Client: What is the target?

Consultant: A protein from a Candidatus Bipolaricaulota bacterium containing a GCN5-related N-acetyltransferase domain. The site spans an acidic helix, a neighboring sheet and surrounding loops.

Client: The target sequence, possibly a single domain, is MSRRIRKAREGDLTEIIRLDDELSDHHSGIDDYFLPASDMEEEETREWLNEIMDREDALLLVVDKGKGKSLGGYFVGEIGDAKQFVAPDREGHIAAAYVEPECRGEGFSRRAIERFKKWFREEGVTSVRLSVHSQNEEAIRAWQSLGFEEYMKRMRLEDF

My starting nanobody is QVQLQESGGGLVQAGGSLRLSCAAAGRTSFLKVVGWFRQAPGKEREFVGTMDLKDGSTYYADSVKGRFIISRDNAKNTVYLQMNSLKPEDTAVYYCAAKPPRSYPPDFWSYWGQGTQVTVSS

Predicted complex (target, then binder):
Amino acid sequence: MSRRIRKAREGDLTEIIRLDDELSDHHSGIDDYFLPASDMEEEETREWLNEIMDREDALLLVVDKGKGKSLGGYFVGEIGDAKQFVAPDREGHIAAAYVEPECRGEGFSRRAIERFKKWFREEGVTSVRLSVHSQNEEAIRAWQSLGFEEYMKRMRLEDF
Amino acid sequence: QVQLQESGGGLVQAGGSLRLSCAAAGRTSFLKVVGWFRQAPGKEREFVGTMDLKDGSTYYADSVKGRFIISRDNAKNTVYLQMNSLKPEDTAVYYCAAKPPRSYPPDFWSYWGQGTQVTVSS
Repeated sequence: MSRRIRKAREGDLTEIIRLDDELSDHHSGIDDYFLPASDMEEEETREWLNEIMDREDALLLVVDKGKGKSLGGYFVGEIGDAKQFVAPDREGHIAAAYVEPECRGEGFSRRAIERFKKWFREEGVTSVRLSVHSQNEEAIRAWQSLGFEEYMKRMRLEDF
Repeated sequence: QVQLQESGGGLVQAGGSLRLSCAAAGRTSFLKVVGWFRQAPGKEREFVGTMDLKDGSTYYADSVKGRFIISRDNAKNTVYLQMNSLKPEDTAVYYCAAKPPRSYPPDFWSYWGQGTQVTVSS
């Protein structure tokens, strides 16, 4: 069975939540201050994913490993307003992206981004941003290979 | 879908007070932050203040600090903006906005209300 990127269905939700737990575990091993989903309960994550699937301005993609198999990854894209002083100035956002280790190196991230770019263009959106943890060197290199550029750093000072 | 609706705007004398409401409907359990913004005619939309929905902490722009207070009623899924000592310069359309759990730049907001007009007369 060929592996492919497709839109999520309601029946995928349990598997997407499993993948989200793997994503959170990966980032917990690097830094306990990871922002996406790091402090959400499973029920809140389920509510968020249901909202994403219901929104006309969001897109949830999965890596389908074939009939009878588990999912190999998931990606969340959304359109929103990133400027607080110019309305409405829409842009895209990749809110989550994860591919299981055994599915890496097969170009799924590239294929998902191409799917999002087509969708964004159809919606009149030509800019997309994402966040990646500064210690996640593998993800940083992967996103840069797809044409993303670093443009901002988030800094913190603790234990003072 | 998450829907935000502002209410409570209107005409008020300088020095007066108004309380705006931002009612949230739909699947809201995952929302992390509610923010208030305003836009005066011919100007850029500006930040007013935020409330973290987990711990209730608030943050305000310098222009409104001490005069505006954000509060909430969890039972009603509503966040309030109490505006005191209003000045003509506070005249604007006021918007509420909310961030999802995975906000991407600090200024990215996924959900916006339609806005409510506040007019402060001298």

Consultant: Every structure and binding effect here is predicted rather than measured. Numbering is sequential along each chain, with no antibody scheme, and substitutions are always in the binder.

Client: Before I order arginine 27 to threonine, tyrosine 104 to phenylalanine and tyrosine 111 to arginine, do they hurt binding?

Consultant: No, together they're predicted to be neutral. In CDR1, Thr27 gives up salt bridges to target Glu51 and Asp54. In CDR3, Phe104 only grazes the target, while Arg111 pairs with its Glu51 and Glu78 but sits near its like-charged Arg55. Gains and losses may cancel, and the start remains the running best.

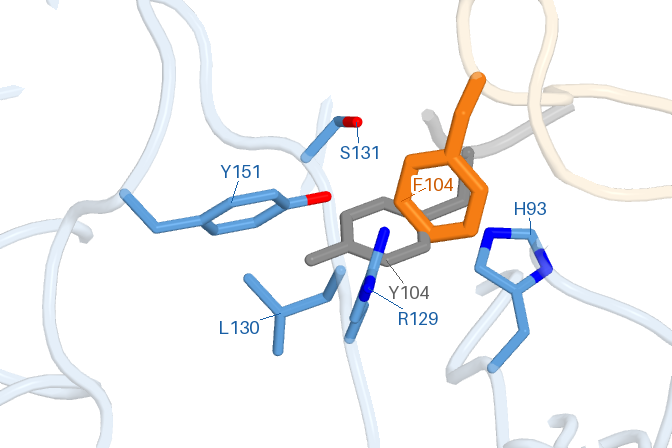
Tyrosine 104 to phenylalanine near target His93 and Arg129, with the old side chain gray, the new orange and target residues blue. Dashes in these pictures mark polar contacts in a single prediction; the text counts only contacts that most of the models share.

Client: If proline 105 to aspartate were made, would binding suffer?

Consultant: No, predicted binding improves. This CDR3 proline hardly reaches the target, whereas aspartate forms a salt bridge with target Arg129 and a hydrogen bond with Tyr151. A carboxylate seems to suit that basic patch. This becomes the running best.

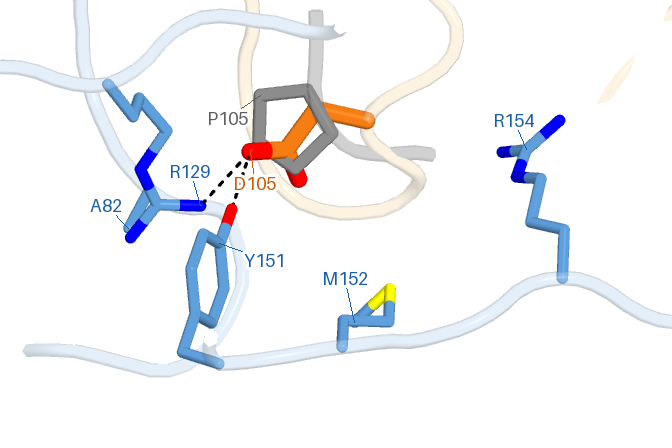
Proline 105 to aspartate, with target Arg129 and Tyr151.

Client: Would you expect phenylalanine 30 to histidine, tyrosine 104 to leucine and aspartate 107 to threonine to help?

Consultant: No, they should hinder engagement greatly. His30 loses the CDR1 ring's contact with target Glu47, and Leu104 no longer rests against target Pro36. Thr107 gains a hydrogen bond to target Arg129, but binder Asp105 packs less against that arginine. No single substitution can be blamed.

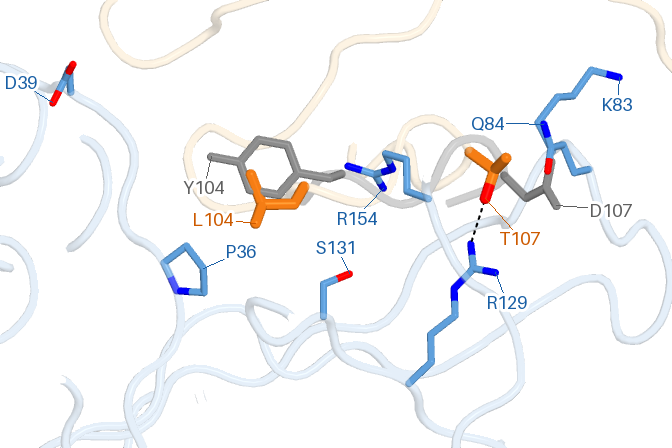
Aspartate 107 to threonine and tyrosine 104 to leucine, with target Pro36, Lys83 and Arg129.

Client: Predict how aspartate 105 to leucine, phenylalanine 108 to isoleucine and tyrosine 111 to isoleucine shift affinity.

Consultant: Downward; affinity likely drops sharply. Leu105 cannot make the polar bonds to target Arg129 and Tyr151. The Phe108 ring lies across the target's sheet, including Glu78, Gly80, Gly92, His93 and Arg129, while isoleucine keeps only Gly80 and Arg129. Ile111 loses hold of target Glu51 and Arg55. Any of these losses could matter.

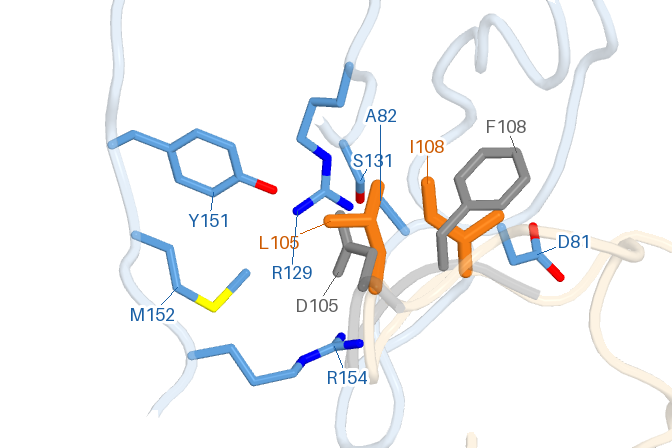
Phenylalanine 108 to isoleucine and aspartate 105 to leucine, with target Arg129 and Tyr151.

Client: If the running best acquires tyrosine 104 to glutamine, aspartate 105 to proline and tyrosine 111 to aspartate, which way does binding move?

Consultant: Far downward, most likely. Gln104 leaves target Pro36, Pro105 forfeits the salt bridge to target Arg129, and Asp111 finds no stable partner. Binder Asp107 picks up Arg129, apparently without making up the difference.

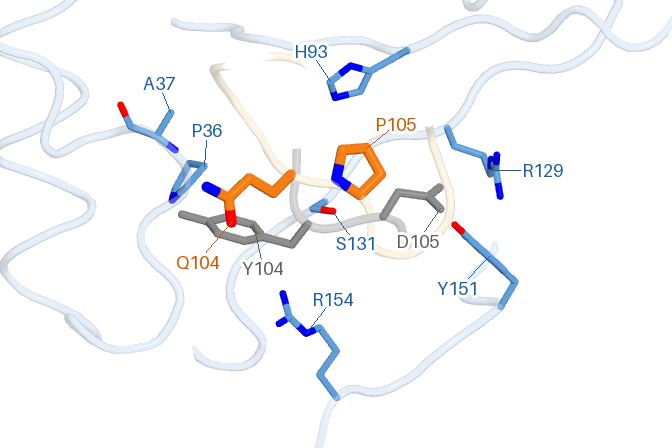
Tyrosine 104 to glutamine and aspartate 105 to proline, with target Pro36, Arg129 and Tyr151.

Client: Before I order lysine 32 to arginine, phenylalanine 108 to glutamate and tyrosine 111 to asparagine, do they hurt?

Consultant: Yes, predicted binding suffers badly. No reliable bound arrangement emerges, so the new contacts are unknown. In the running best, Lys32 pairs with target Glu44 and both aromatics lie against the target. A glutamate near target Glu78 and Glu91 might be repelled, but that is inference.

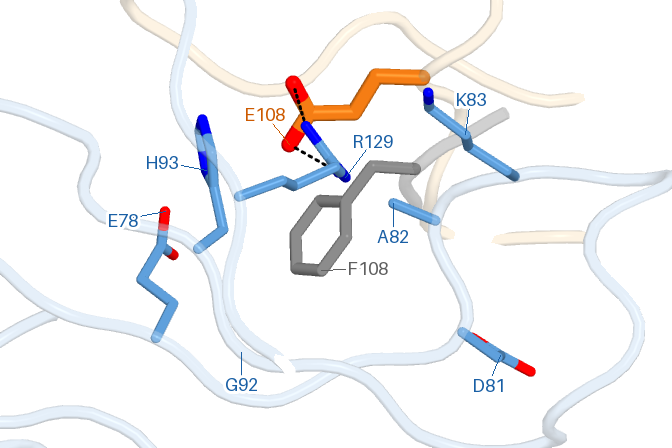
Phenylalanine 108 to glutamate, with target Glu78, His93 and Arg129.

Client: With arginine 27 to asparagine, arginine 102 to lysine and tyrosine 111 to aspartate, would binding suffer?

Consultant: Yes, heavily, according to the prediction, and again the binder's placement is uncertain. At stake are Arg27's salt bridge to target Asp54, Arg102's to target Asp20, and Tyr111's hydrogen bond to target Arg55. Their shares can't be separated.

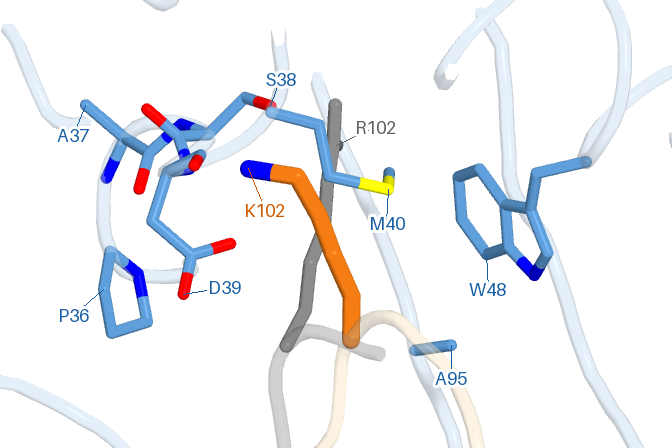
Arginine 102 to lysine, overlaid on the earlier design's pose, with target Ser38, Met40 and Trp48.

Client: Would you expect serine 29 to leucine, proline 101 to alanine and tyrosine 104 to threonine to help?

Consultant: No, predicted engagement seems unaffected. Leu29 trades a side-chain hydrogen bond for packing along target Glu43, Glu44 and Glu47. Ala101 keeps target Met40 but loses Trp48. Thr104 retains the backbone hydrogen bond to target Arg154, which needs no aromatic ring. Asp105 is still the only substitution carried forward.

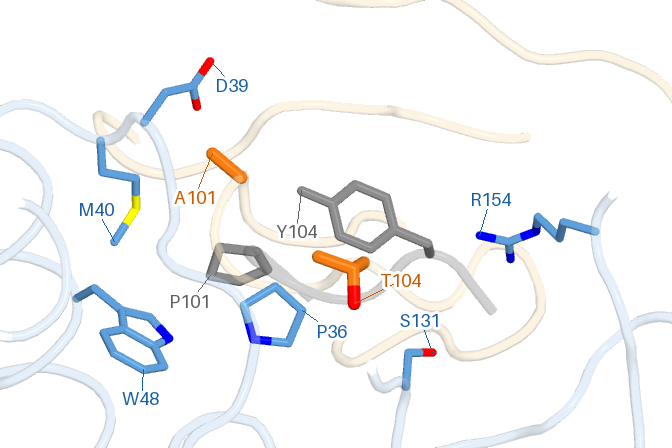
Tyrosine 104 to threonine and proline 101 to alanine, with target Met40, Trp48 and Arg154.

Client: Predict the direction for serine 29 to threonine alone.

Consultant: Neither direction; affinity is likely unchanged. Both residues carry a hydroxyl and hydrogen-bond to target Glu47. Threonine adds packing there but loses the backbone bond, seemingly an even trade.

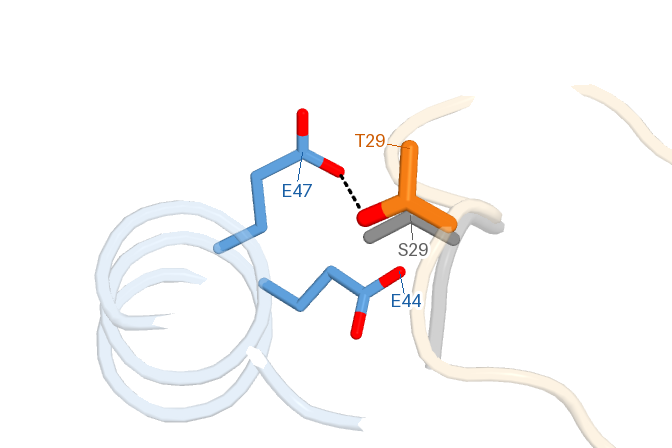
Serine 29 to threonine, with target Glu44 and Glu47.

Client: Suppose the running best acquires proline 101 to glutamine. Where does binding move?

Consultant: Probably nowhere. Proline sits against target Met40 and Trp48, while glutamine merely brushes the Ser38 to Met40 loop. That hydrophobic contact appears dispensable.

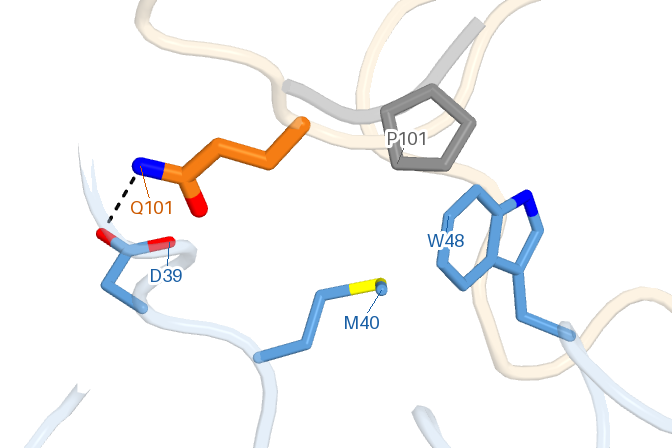
Proline 101 to glutamine, with target Asp39, Met40 and Trp48.

Client: Before I order serine 29 to leucine, proline 101 to alanine and arginine 102 to proline, do they hurt?

Consultant: No, the prediction is essentially neutral. Positions 101 and 102 both lose steady contact, including the salt bridge to target Asp20. Leu29's packing on the acidic helix and binder Pro100's new contact with target Trp48 may compensate. Arg102 is replaceable, at least in this combination.

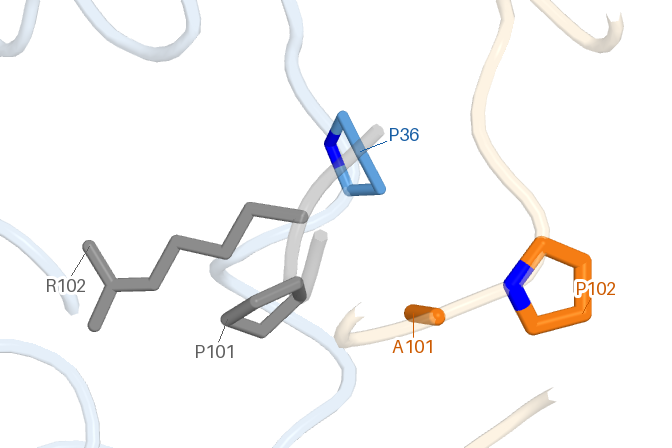
Arginine 102 to proline and proline 101 to alanine near target Pro36, with the old binder overlaid on the new pose.

Client: If phenylalanine 30 to valine were made, would binding suffer?

Consultant: No, it's expected to hold steady. Valine no longer reaches target Trp48 but still meets Glu47 and Glu51. Binder Ser29 loses its hydrogen bonds to Glu47, while Arg27 gains a salt bridge there. The ring seems optional.

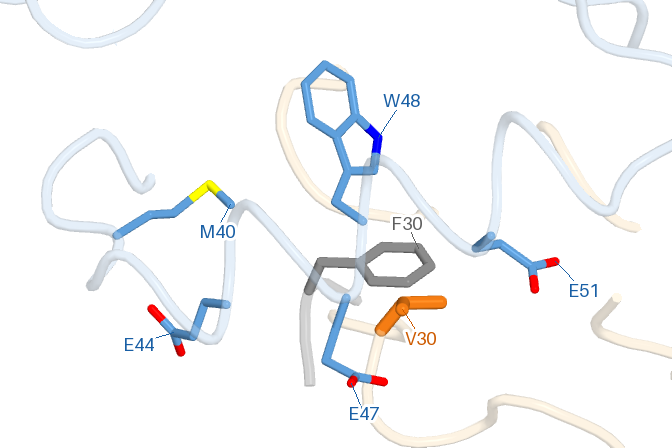
Phenylalanine 30 to valine, with target Glu47, Trp48 and Glu51.

Client: Would you expect proline 100 to arginine to help?

Consultant: No, it should hinder engagement. Proline simply rests on target Glu78. Arginine forms a salt bridge with it, hydrogen-bonds to His93 and packs against Trp48. Yet binder Arg102, Asp105 and Pro106 each lose some packing, so the long side chain may unsettle the rest of CDR3. New bonds alone don't guarantee a gain.

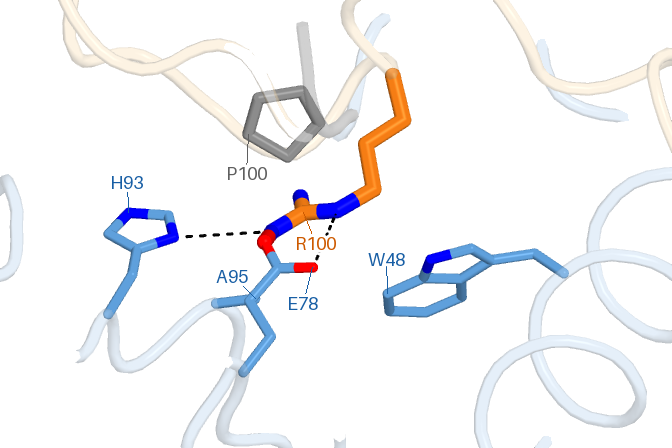
Proline 100 to arginine, with target Trp48, Glu78 and His93.

Client: Predict how aspartate 105 to arginine shifts affinity.

Consultant: Downward; affinity likely drops. Arginine reaches target Glu91, but gives up the bonds to Arg129 and Tyr151 and brings positive charge beside Arg129. This single substitution supports the idea that the position prefers an acid.

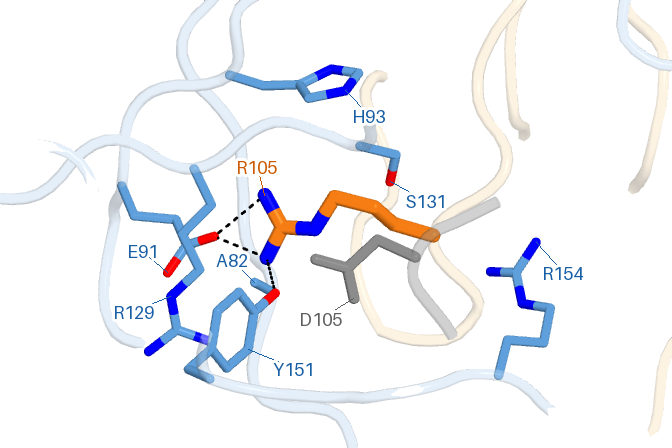
Aspartate 105 to arginine, with target Glu91, Arg129 and Tyr151.

Client: If the running best acquires serine 110 to alanine, which way does binding move?

Consultant: It probably stays flat. Removing the hydroxyl costs a hydrogen bond to target Glu78 and leaves only glancing contact. Perhaps water satisfies that glutamate equally well.

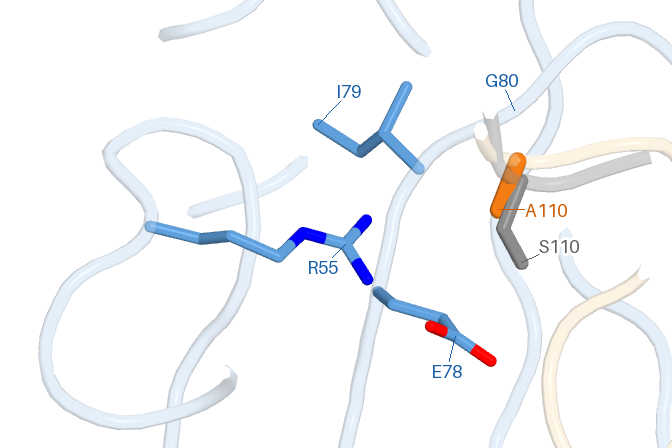
Serine 110 to alanine, with target Arg55 and Glu78.

Client: Before I order proline 100 to alanine, proline 101 to alanine and serine 103 to asparagine, do they hurt?

Consultant: No, they're predicted to help, giving a new running best. Ala100 leaves target Glu78, and Ala101 keeps Met40 but not Trp48. Asn103 packs against target His93, which serine scarcely reaches, and binder Phe108 adds contact with target Ile79. Removing two prolines may let the loop settle better, but the credit belongs to the trio.

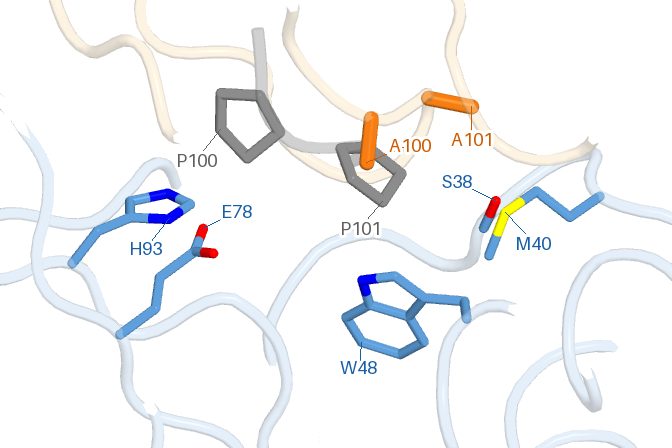
Proline 101 to alanine and proline 100 to alanine, with target Met40, Trp48 and Glu78.

Client: Which design is best overall?

Consultant: That one, carrying Ala100, Ala101, Asn103 and Asp105. It is predicted to bind better than the start, with moderate confidence in its interface. Its sequence is QVQLQESGGGLVQAGGSLRLSCAAAGRTSFLKVVGWFRQAPGKEREFVGTMDLKDGSTYYADSVKGRFIISRDNAKNTVYLQMNSLKPEDTAVYYCAAKAARNYDPDFWSYWGQGTQVTVSS

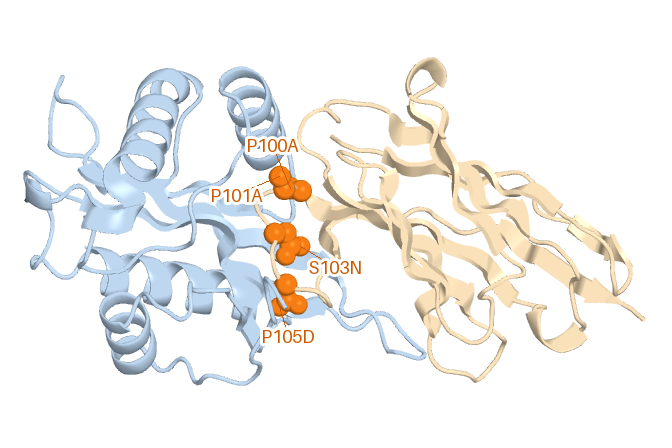
The final complex, target pale blue and binder pale orange, with side chains that differ from the start as orange spheres.

Client: So what does this target want from a binder?

Consultant: The predictions most clearly favor aspartate at binder position 105, facing target Arg129 and Tyr151. They also favor alanines at 100 and 101 together with asparagine at 103.

Binder Phe108 covers the target's sheet, Tyr111 meets its Glu51 and Arg55, and Trp109 pairs backbone to backbone with its Asp81. Keeping these looks prudent, though 108 and 111 change only in combinations, Arg111 is tolerated in one, and 109 is untested. CDR1 lines the acidic helix and accepts Thr29 or Val30, while Gln101 and Ala110 are also tolerated.

The predictions argue against arginine at 100 or 105, and against replacing Tyr111 together with Asp105 or Phe108.